# A two-helix minibinder against a reverse transcriptase-like protein

The surface this binder covers is a stretch of helices and neighbouring strand, rich in arginine and lysine, on a reverse transcriptase-like protein from a Candidatus Lokiarchaeota archaeon. All structures and binding effects here are predicted, and none is a laboratory finding.

Target sequence: MVEPLKIYIDGASRGNPGPASCAYLIQKDGKIIKKEARFLGKKTNNEAEYHGIIMALTRAKKYTNDIVYLHSDSQLAIRQLKGEYKVRAANLRMLFNRVKNLLENFENYKLFHLNRDDEFIKICDKMCNDTLDSQGF

Starting binder: SIEDLTESERDKLEDIEDMLPEIIKYLRNAKKNGMSKSEVADMVADMFQEIRNILEQLEKELSQ

In silico complex, binder last:
């Protein structure tokens, strides 16, 4: 069995919408092998989360074509991507479609909703906040 | 002399490099994905703003 690439995501916005950032980390075999954060400009919390997923999946294809496990503390994003919730907002639908297209790069994937207290989610949260702080927000 | 890019600077270049094929793929599949012309235009504008933001941050880092 191929070891999955484990991806953890967070998005943050200071104001909804407001200055926003996203972050991810990629874990393999118990080790963080990549982490990245990005300032997004003015976005909602939900948009920031989707941008984090897009950034992470884009990078992940450099590491694997096989199995990815995507973890997020956004129940909305996870349930929308699982097909359990409808994506009604036009801006989110465009981001949702970008994620669906990126997921096609992988042989298989699983989507997990995690508590905000998760060790790796907290690392992503800190990266988001540090990115906003560095921008003066 | 030519200096090596930092990891942060390399990440930003890779982000831009990865986004171009994504834009092209998505535009080519827009009709298949059920997108109107206005939705495609909005997506292109959004992705352009993403690239602009990355370039602005890259410029700031290179200026240090």
């Amino acid at each position: 069995m191929v070891e999955p690439l484990k991806i953890y995501i967070d998005g943050a916005s200071r104001g909804n919408p407001g200055p926003a950032s996203c972050a991810y980390l990629i874990q393999k075999d118990g080790k963080i092998i990549k982490k990245e954060a990005r300032f997004l400009g003015k976005k909602t919390n939900n948009e920031a989360e989707y941008h984090g997923i897009i950034m992470a999946l884009t990078r992940a294809k450099k590491y694997t074509n096989d199995i990815v496990y995507l973890h997020s503390d956004s129940q909305l994003a996870i349930r929308q991507l699982k097909g359990e919730y409808k994506v009604r907002a036009a801006n989110l639908r465009m981001l949702f479609n970008r994620v669906k297209n990126l997921l096609e790069n992988f042989e298989n994937y699983k989507l997990f909703h995690l508590n905000r207290d998760d060790e790796f989610i907290k690392i992503c949260d800190k990266m988001c906040n540090d990115t906003l702080d560095s921008q003066g927000f | 002399s030519i200096e090596d890019l930092t990891e942060s600077e390399r990440d930003k270049l890779e982000d831009i490099e990865d986004m171009l094929p994504e834009i092209i793929k998505y535009l080519r599949n827009a009709k298949k994905n059920g997108m109107s012309k206005s939705e495609v235009a909005d997506m292109v504008a959004d992705m352009f703003q993403e690239i602009r933001n990355i370039l602005e941050q890259l410029e700031k880092e290179l200026s240090q």

Each mutant is made from, and compared with, the reference: the best design so far.

## Along the target's helices

What follows from p.Lys25Asn and p.Ser63Ala, when binder Lys25 only grazes target Asn101 and Asn105, and Ser63 has no stable contact? The ranking holds level, and the reference stays. Neither new residue engages the target, suggesting that little was at stake.

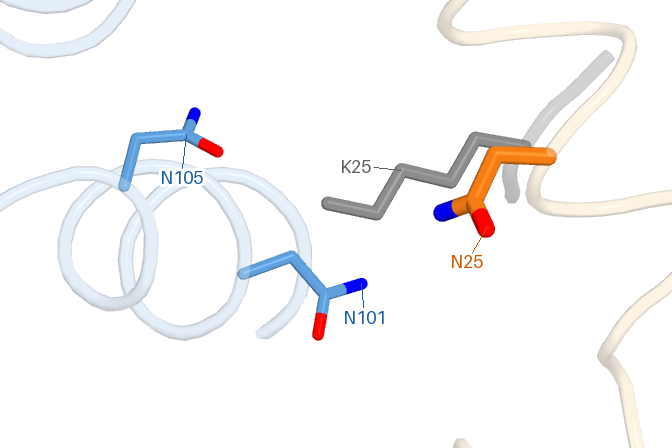
Binder p.Lys25Asn near target Asn101 and Asn105, with the old side chain gray, the new one orange and target residues blue. Here and below, any dashes link polar atoms that lie close in one sampled model; some don't hold up in repeat predictions, and the text doesn't count them.

Binder Glu50 rests against target His51 and forms a salt bridge with Arg98, so what does p.Glu50His do alongside p.Lys25Gln? This mutant ranks lower and cannot be placed reliably. Losing the negative charge opposite Arg98 is a plausible cause, though the substitutions are not separated.

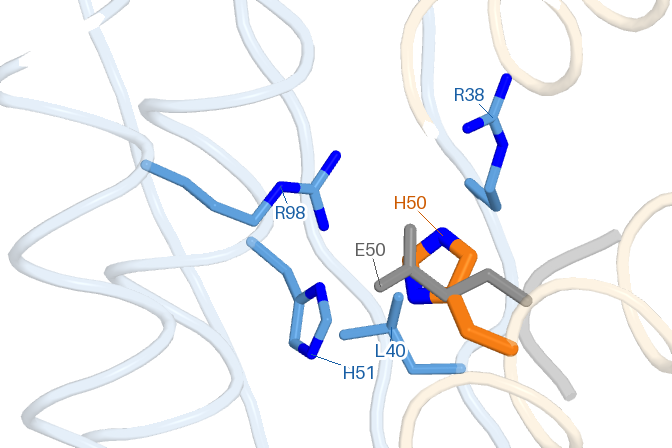
Binder p.Glu50His among target Arg38, Leu40, His51 and Arg98.

How about p.Glu22Gly with p.Asp42Tyr, where the glutamate meets target Arg98 and Leu102, and the aspartate touches Met94? The score is much the same. Both positions disengage and the binder shifts; new salt bridges, from its Asp11 to target Arg59 and its Glu14 to Lys62, may compensate.

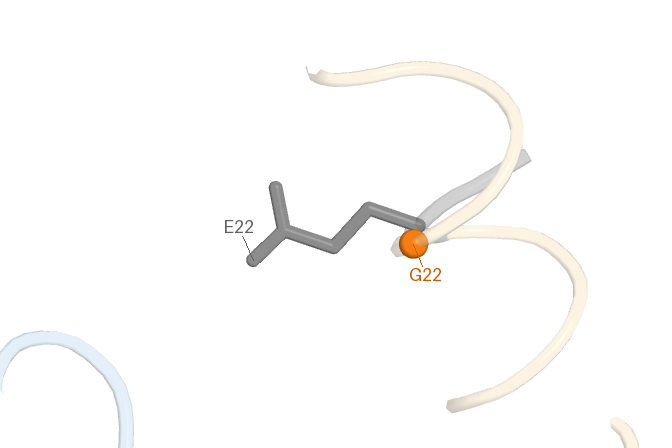
Binder p.Glu22Gly, with the old binder superimposed on the new pose.

## The charged patches

Binder Glu7 pairs with target Lys34, while Glu39 brushes target Arg93 and Met94. What comes of p.Glu7Arg with p.Glu39Asp? The mutant is inferior by the score, with no dependable pose. Arginine facing lysine may replace attraction with repulsion.

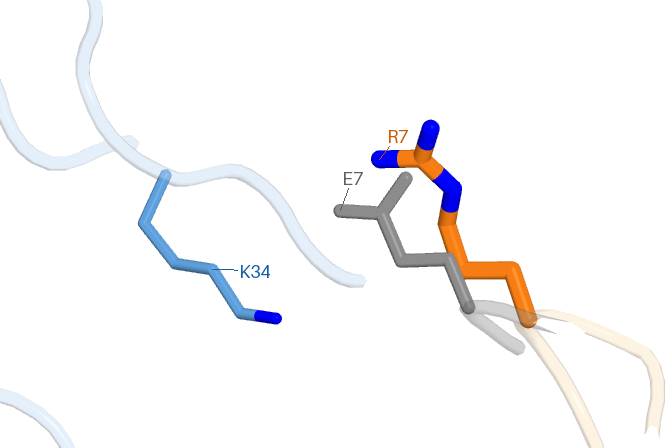
Binder p.Glu7Arg beside target Lys34.

And if p.Glu7Ile accompanies p.Glu14Tyr, which replaces a salt-bridge partner of target Arg59? The modelled interface deteriorates, and the binder's placement becomes uncertain. Removing two acids probably spoils the match to this basic patch.

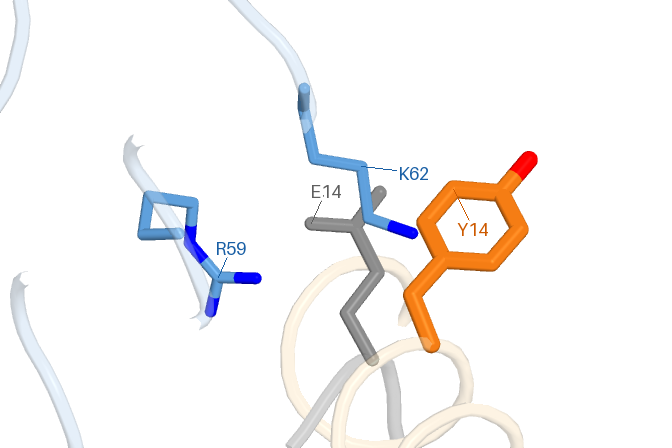
Binder p.Glu14Tyr near target Arg59 and Lys62.

Binder Tyr26 hydrogen-bonds to target Asn97 and lies against it, Arg98 and Asn101. How does p.Tyr26Phe fare with p.Glu50Arg, at the acid facing Arg98? It ranks far lower, without a trustworthy pose. Repulsion between the arginines is a likely reason, although this pair alone cannot clear the phenylalanine.

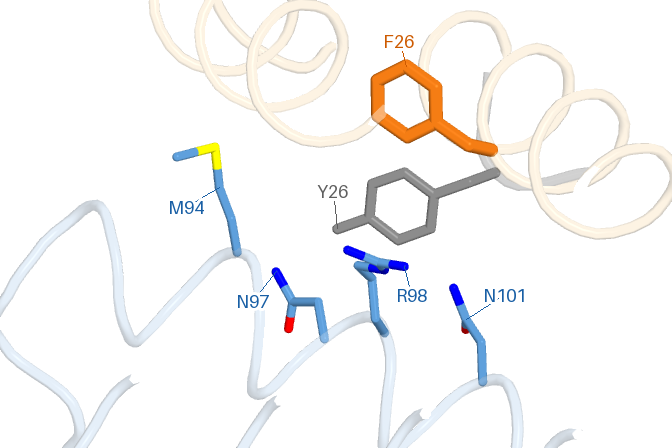
Binder p.Tyr26Phe, overlaid on the earlier pose, with target Met94, Asn97, Arg98 and Asn101.

What of p.Asp15Glu with p.Ile54Arg, given that the aspartate bridges target Arg38 and Arg59 near Glu36, and the isoleucine leans on Arg38? The modelled interface deteriorates sharply. No reliable pose emerges, but a positive charge beside Arg38 could be repelled, and the longer acid might fit poorly.

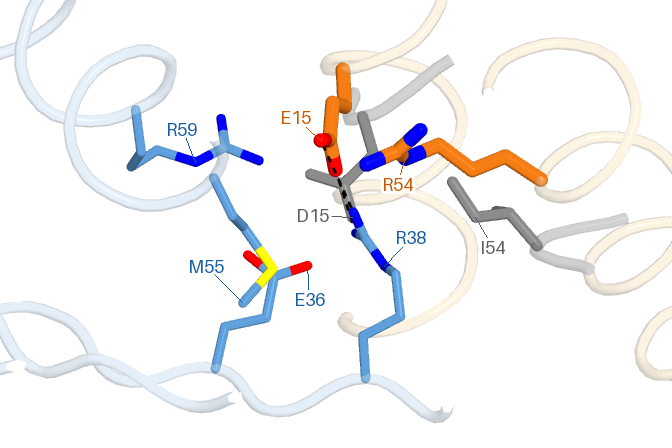
Binder p.Asp15Glu and p.Ile54Arg with target Glu36, Arg38, Met55 and Arg59.

Binder Asp18 touches target Thr58 and pairs with Arg59 and Lys62; binder Asn33 skims Asn101. Where do p.Asp18Ala and p.Asn33Lys lead? The mutant ranks higher and becomes the reference. Ala18 just reaches Thr58 and Lys33 has no steady partner, but binder Asp11 gains salt bridges to Arg59 and Lys62. Perhaps the first helix had more acids than it needed here, though neither substitution can be credited alone.

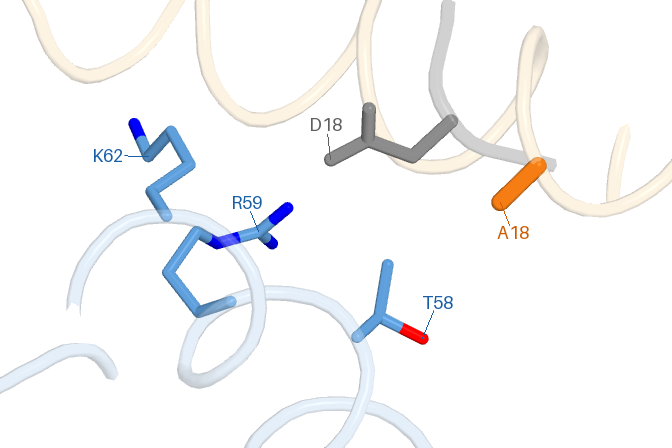
Binder p.Asp18Ala facing target Thr58, Arg59 and Lys62.

Binder Asp11 now pairs with target Lys34, Arg59 and Lys62, yet sits near the acidic Glu36. What happens with p.Asp11Asn, plus p.Met43Leu at a contact with target Met94? The ranking is essentially unchanged, so neither is kept. Asn11 hydrogen-bonds to Lys34 and Glu36, and Leu43 still meets Met94. Those bonds and reduced repulsion may offset the lost salt bridges.

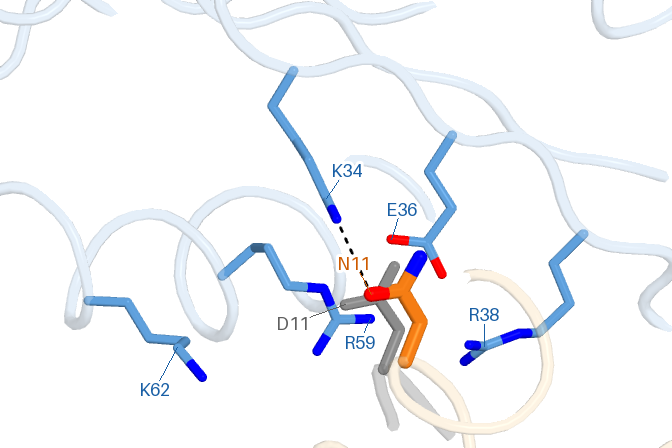
Binder p.Asp11Asn amid target Lys34, Glu36, Arg38, Arg59 and Lys62.

Suppose that same aspartate undergoes p.Asp11Gln, while p.Glu50Arg replaces the partner of target Arg98? The result is far inferior by the score and lacks a settled pose. Both mutants carrying Arg50 fall steeply, which points toward charge repulsion, though Gln11 may contribute.

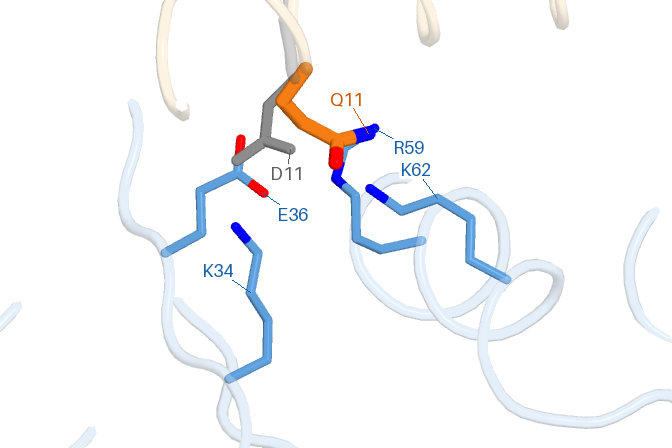
Binder p.Asp11Gln, overlaid on the earlier pose, with target Lys34, Glu36, Arg59 and Lys62.

## Around target Arg98

In the reference, binder Tyr26 lies against target Arg98 and hydrogen-bonds to its backbone, while Asp42 has no lasting contact. What do p.Tyr26Phe and p.Asp42Ala bring? The modelled interface improves, and both are carried forward. Phe26 settles against target Met94; Ala42 stays unengaged. A nonpolar ring plausibly suits methionine, although the alanine's share is unknown. The earlier drop with Phe26 now looks more attributable to Arg50.

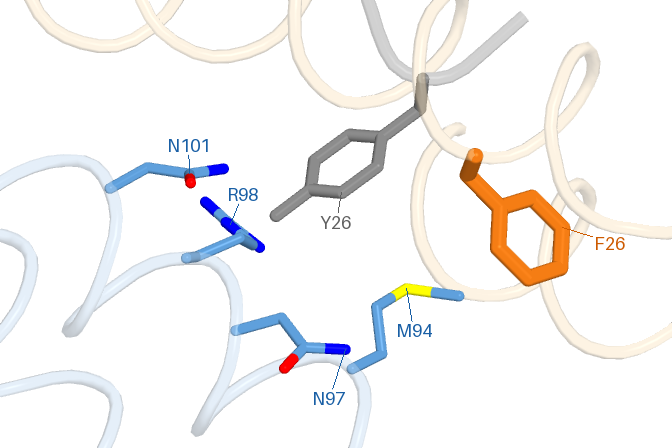
Binder p.Tyr26Phe beside target Met94, Asn97, Arg98 and Asn101.

What if p.Glu50Asp and p.Gln57Asn shorten two second-helix side chains, one meeting target His51 and Arg98, the other bonding to the Phe39 backbone? This mutant is superior by the score and takes over as the reference. The salt bridge and backbone bond survive, while the His51 contact goes. The binder shifts, bringing its Glu22 against target Leu102 and both Glu22 and Lys25 into hydrogen bonds with Asn105. The same chemistry at shorter reach may seat the helices better.

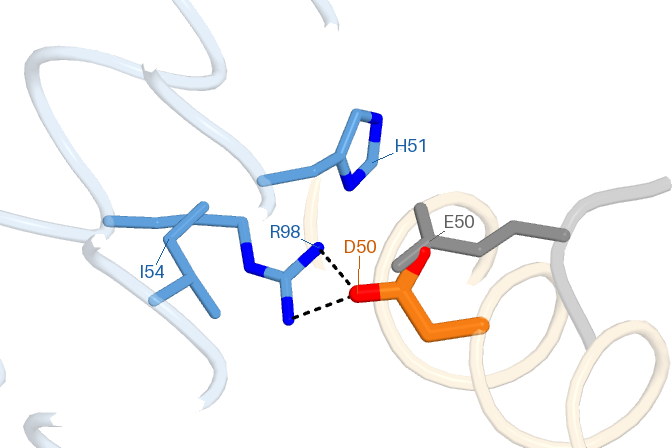
Binder p.Glu50Asp with target His51, Ile54 and Arg98.

Binder Met19 lightly touches target Thr58 and Arg98. How does p.Met19Thr do with p.Lys25Phe, which replaces the lysine bonded to Asn105? The pair ranks lower. Phe25 lies on target Asn101, and binder Glu22 leaves Leu102 and Asn105 for Arg98. Losing both bonds to Asn105 may outweigh the added packing.

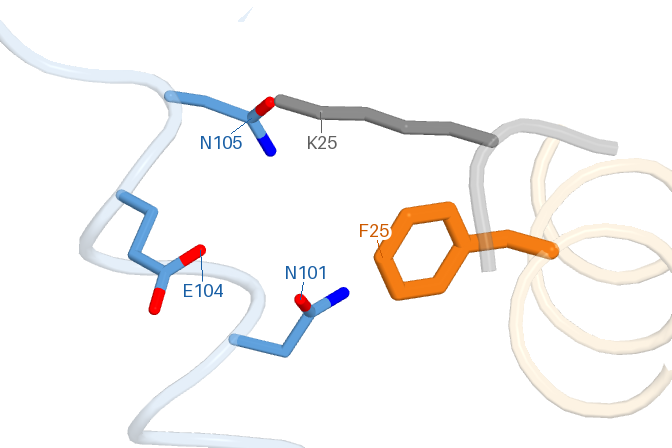
Binder p.Lys25Phe near target Asn101, Glu104 and Asn105.

## The strand and its neighbouring helices

Binder Asn53 hydrogen-bonds to the backbone of target Phe39, whereas Arg28 has no regular target partner. What is the effect of p.Asn53Phe with p.Arg28Lys? The modelled interface deteriorates greatly. Lys28 remains free, and Phe53 covers target Phe39, Leu40 and Gly41, but its ring cannot supply the hydrogen bond, a likely cost. Links from binder Glu14 to target Lys62 and binder Lys60 to target Gln135 also vanish.

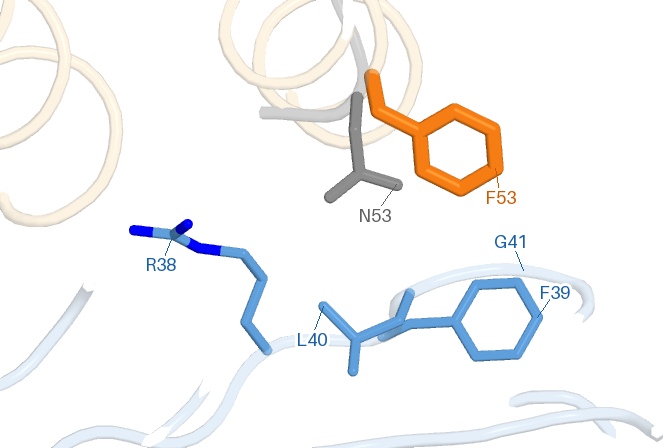
Binder p.Asn53Phe along target Arg38, Phe39, Leu40 and Gly41.

And p.Asn53Phe with p.Lys25Phe, replacing hydrogen-bond partners of target Phe39 and Asn105? This mutant ranks far below the reference. Phe25 finds no stable contact, Phe53 touches target Leu40 and Gly41, and binder Asn57 loses its backbone bond too. Two large drops sharing Phe53 suggest that the strand needs a polar partner.

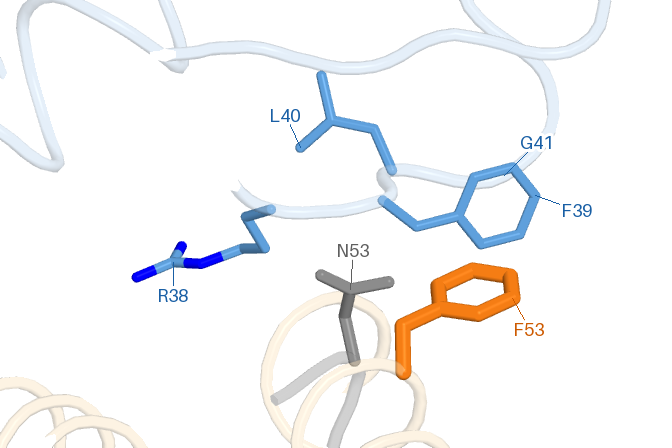
Binder p.Asn53Phe opposite target Arg38, Phe39, Leu40 and Gly41.

What happens when p.Asp50Glu lengthens the acid paired with target Arg98, and p.Arg52Ala trims a residue with no steady target contact? By the score, the mutant is far inferior. Glu50 keeps the salt bridge and regains target His51, but the binder shifts and loses its contacts with Leu102 and Asn105. This reversal suggests that length matters at position 50, though an effect of Ala52 cannot be excluded.

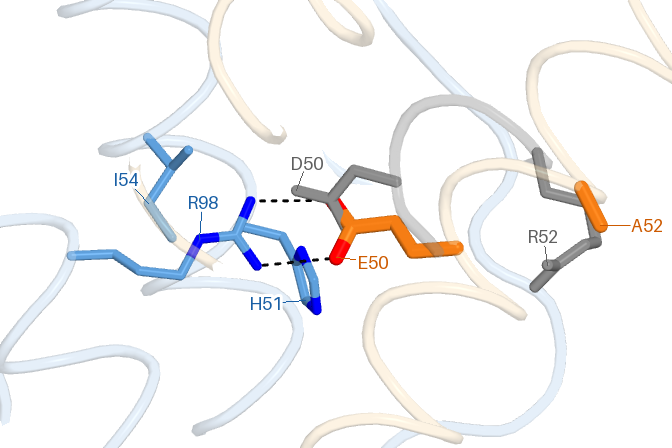
Binder p.Asp50Glu and p.Arg52Ala with target His51, Ile54 and Arg98.

## The whole interface

The best design carries p.Asp18Ala, p.Tyr26Phe, p.Asn33Lys, p.Asp42Ala, p.Glu50Asp and p.Gln57Asn. It ranks far higher than the start, with a confidently predicted interface.

Final binder: SIEDLTESERDKLEDIEAMLPEIIKFLRNAKKKGMSKSEVAAMVADMFQDIRNILENLEKELSQ

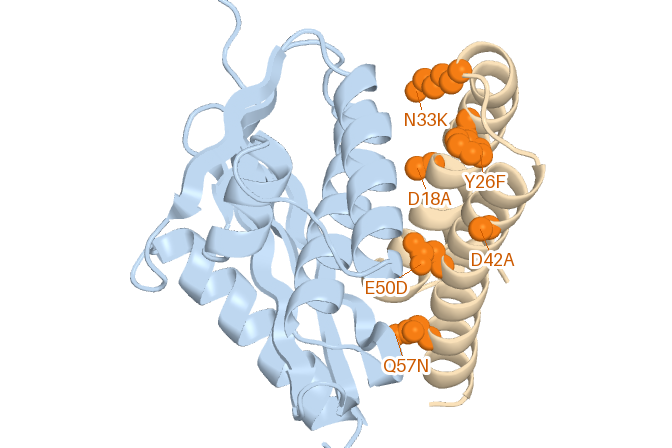
The final complex, with the target pale blue, the binder pale orange and side chains that differ from the start as orange spheres.

What, then, does this target want? The predictions favor acids facing its basic residues: binder Asp11, Glu14 and Asp15 toward target Lys34, Arg38, Arg59 and Lys62, and binder Asp46 and Asp50 toward Arg98. Not every acid is needed, since position 18 accepts alanine and position 11 tolerates asparagine.

They also favor small amides at binder positions 53 and 57 for the target's Phe39 backbone, and polar residues at 22 and 25 for Asn105. In the final model, binder Lys33 reaches target Asn101 and Glu104. Nonpolar packing comes from binder Met43 and Met47 around Arg98, and binder Ile54 against Arg38. Phe26 belongs to a favored pair but is not among the final model's main contacts.

Judging from paired substitutions, the predictions argue against arginine at binder positions 7, 50 and 54, stripping the acids from both 7 and 14, and trading the hydrogen bonds at 25 or 53 for phenylalanine.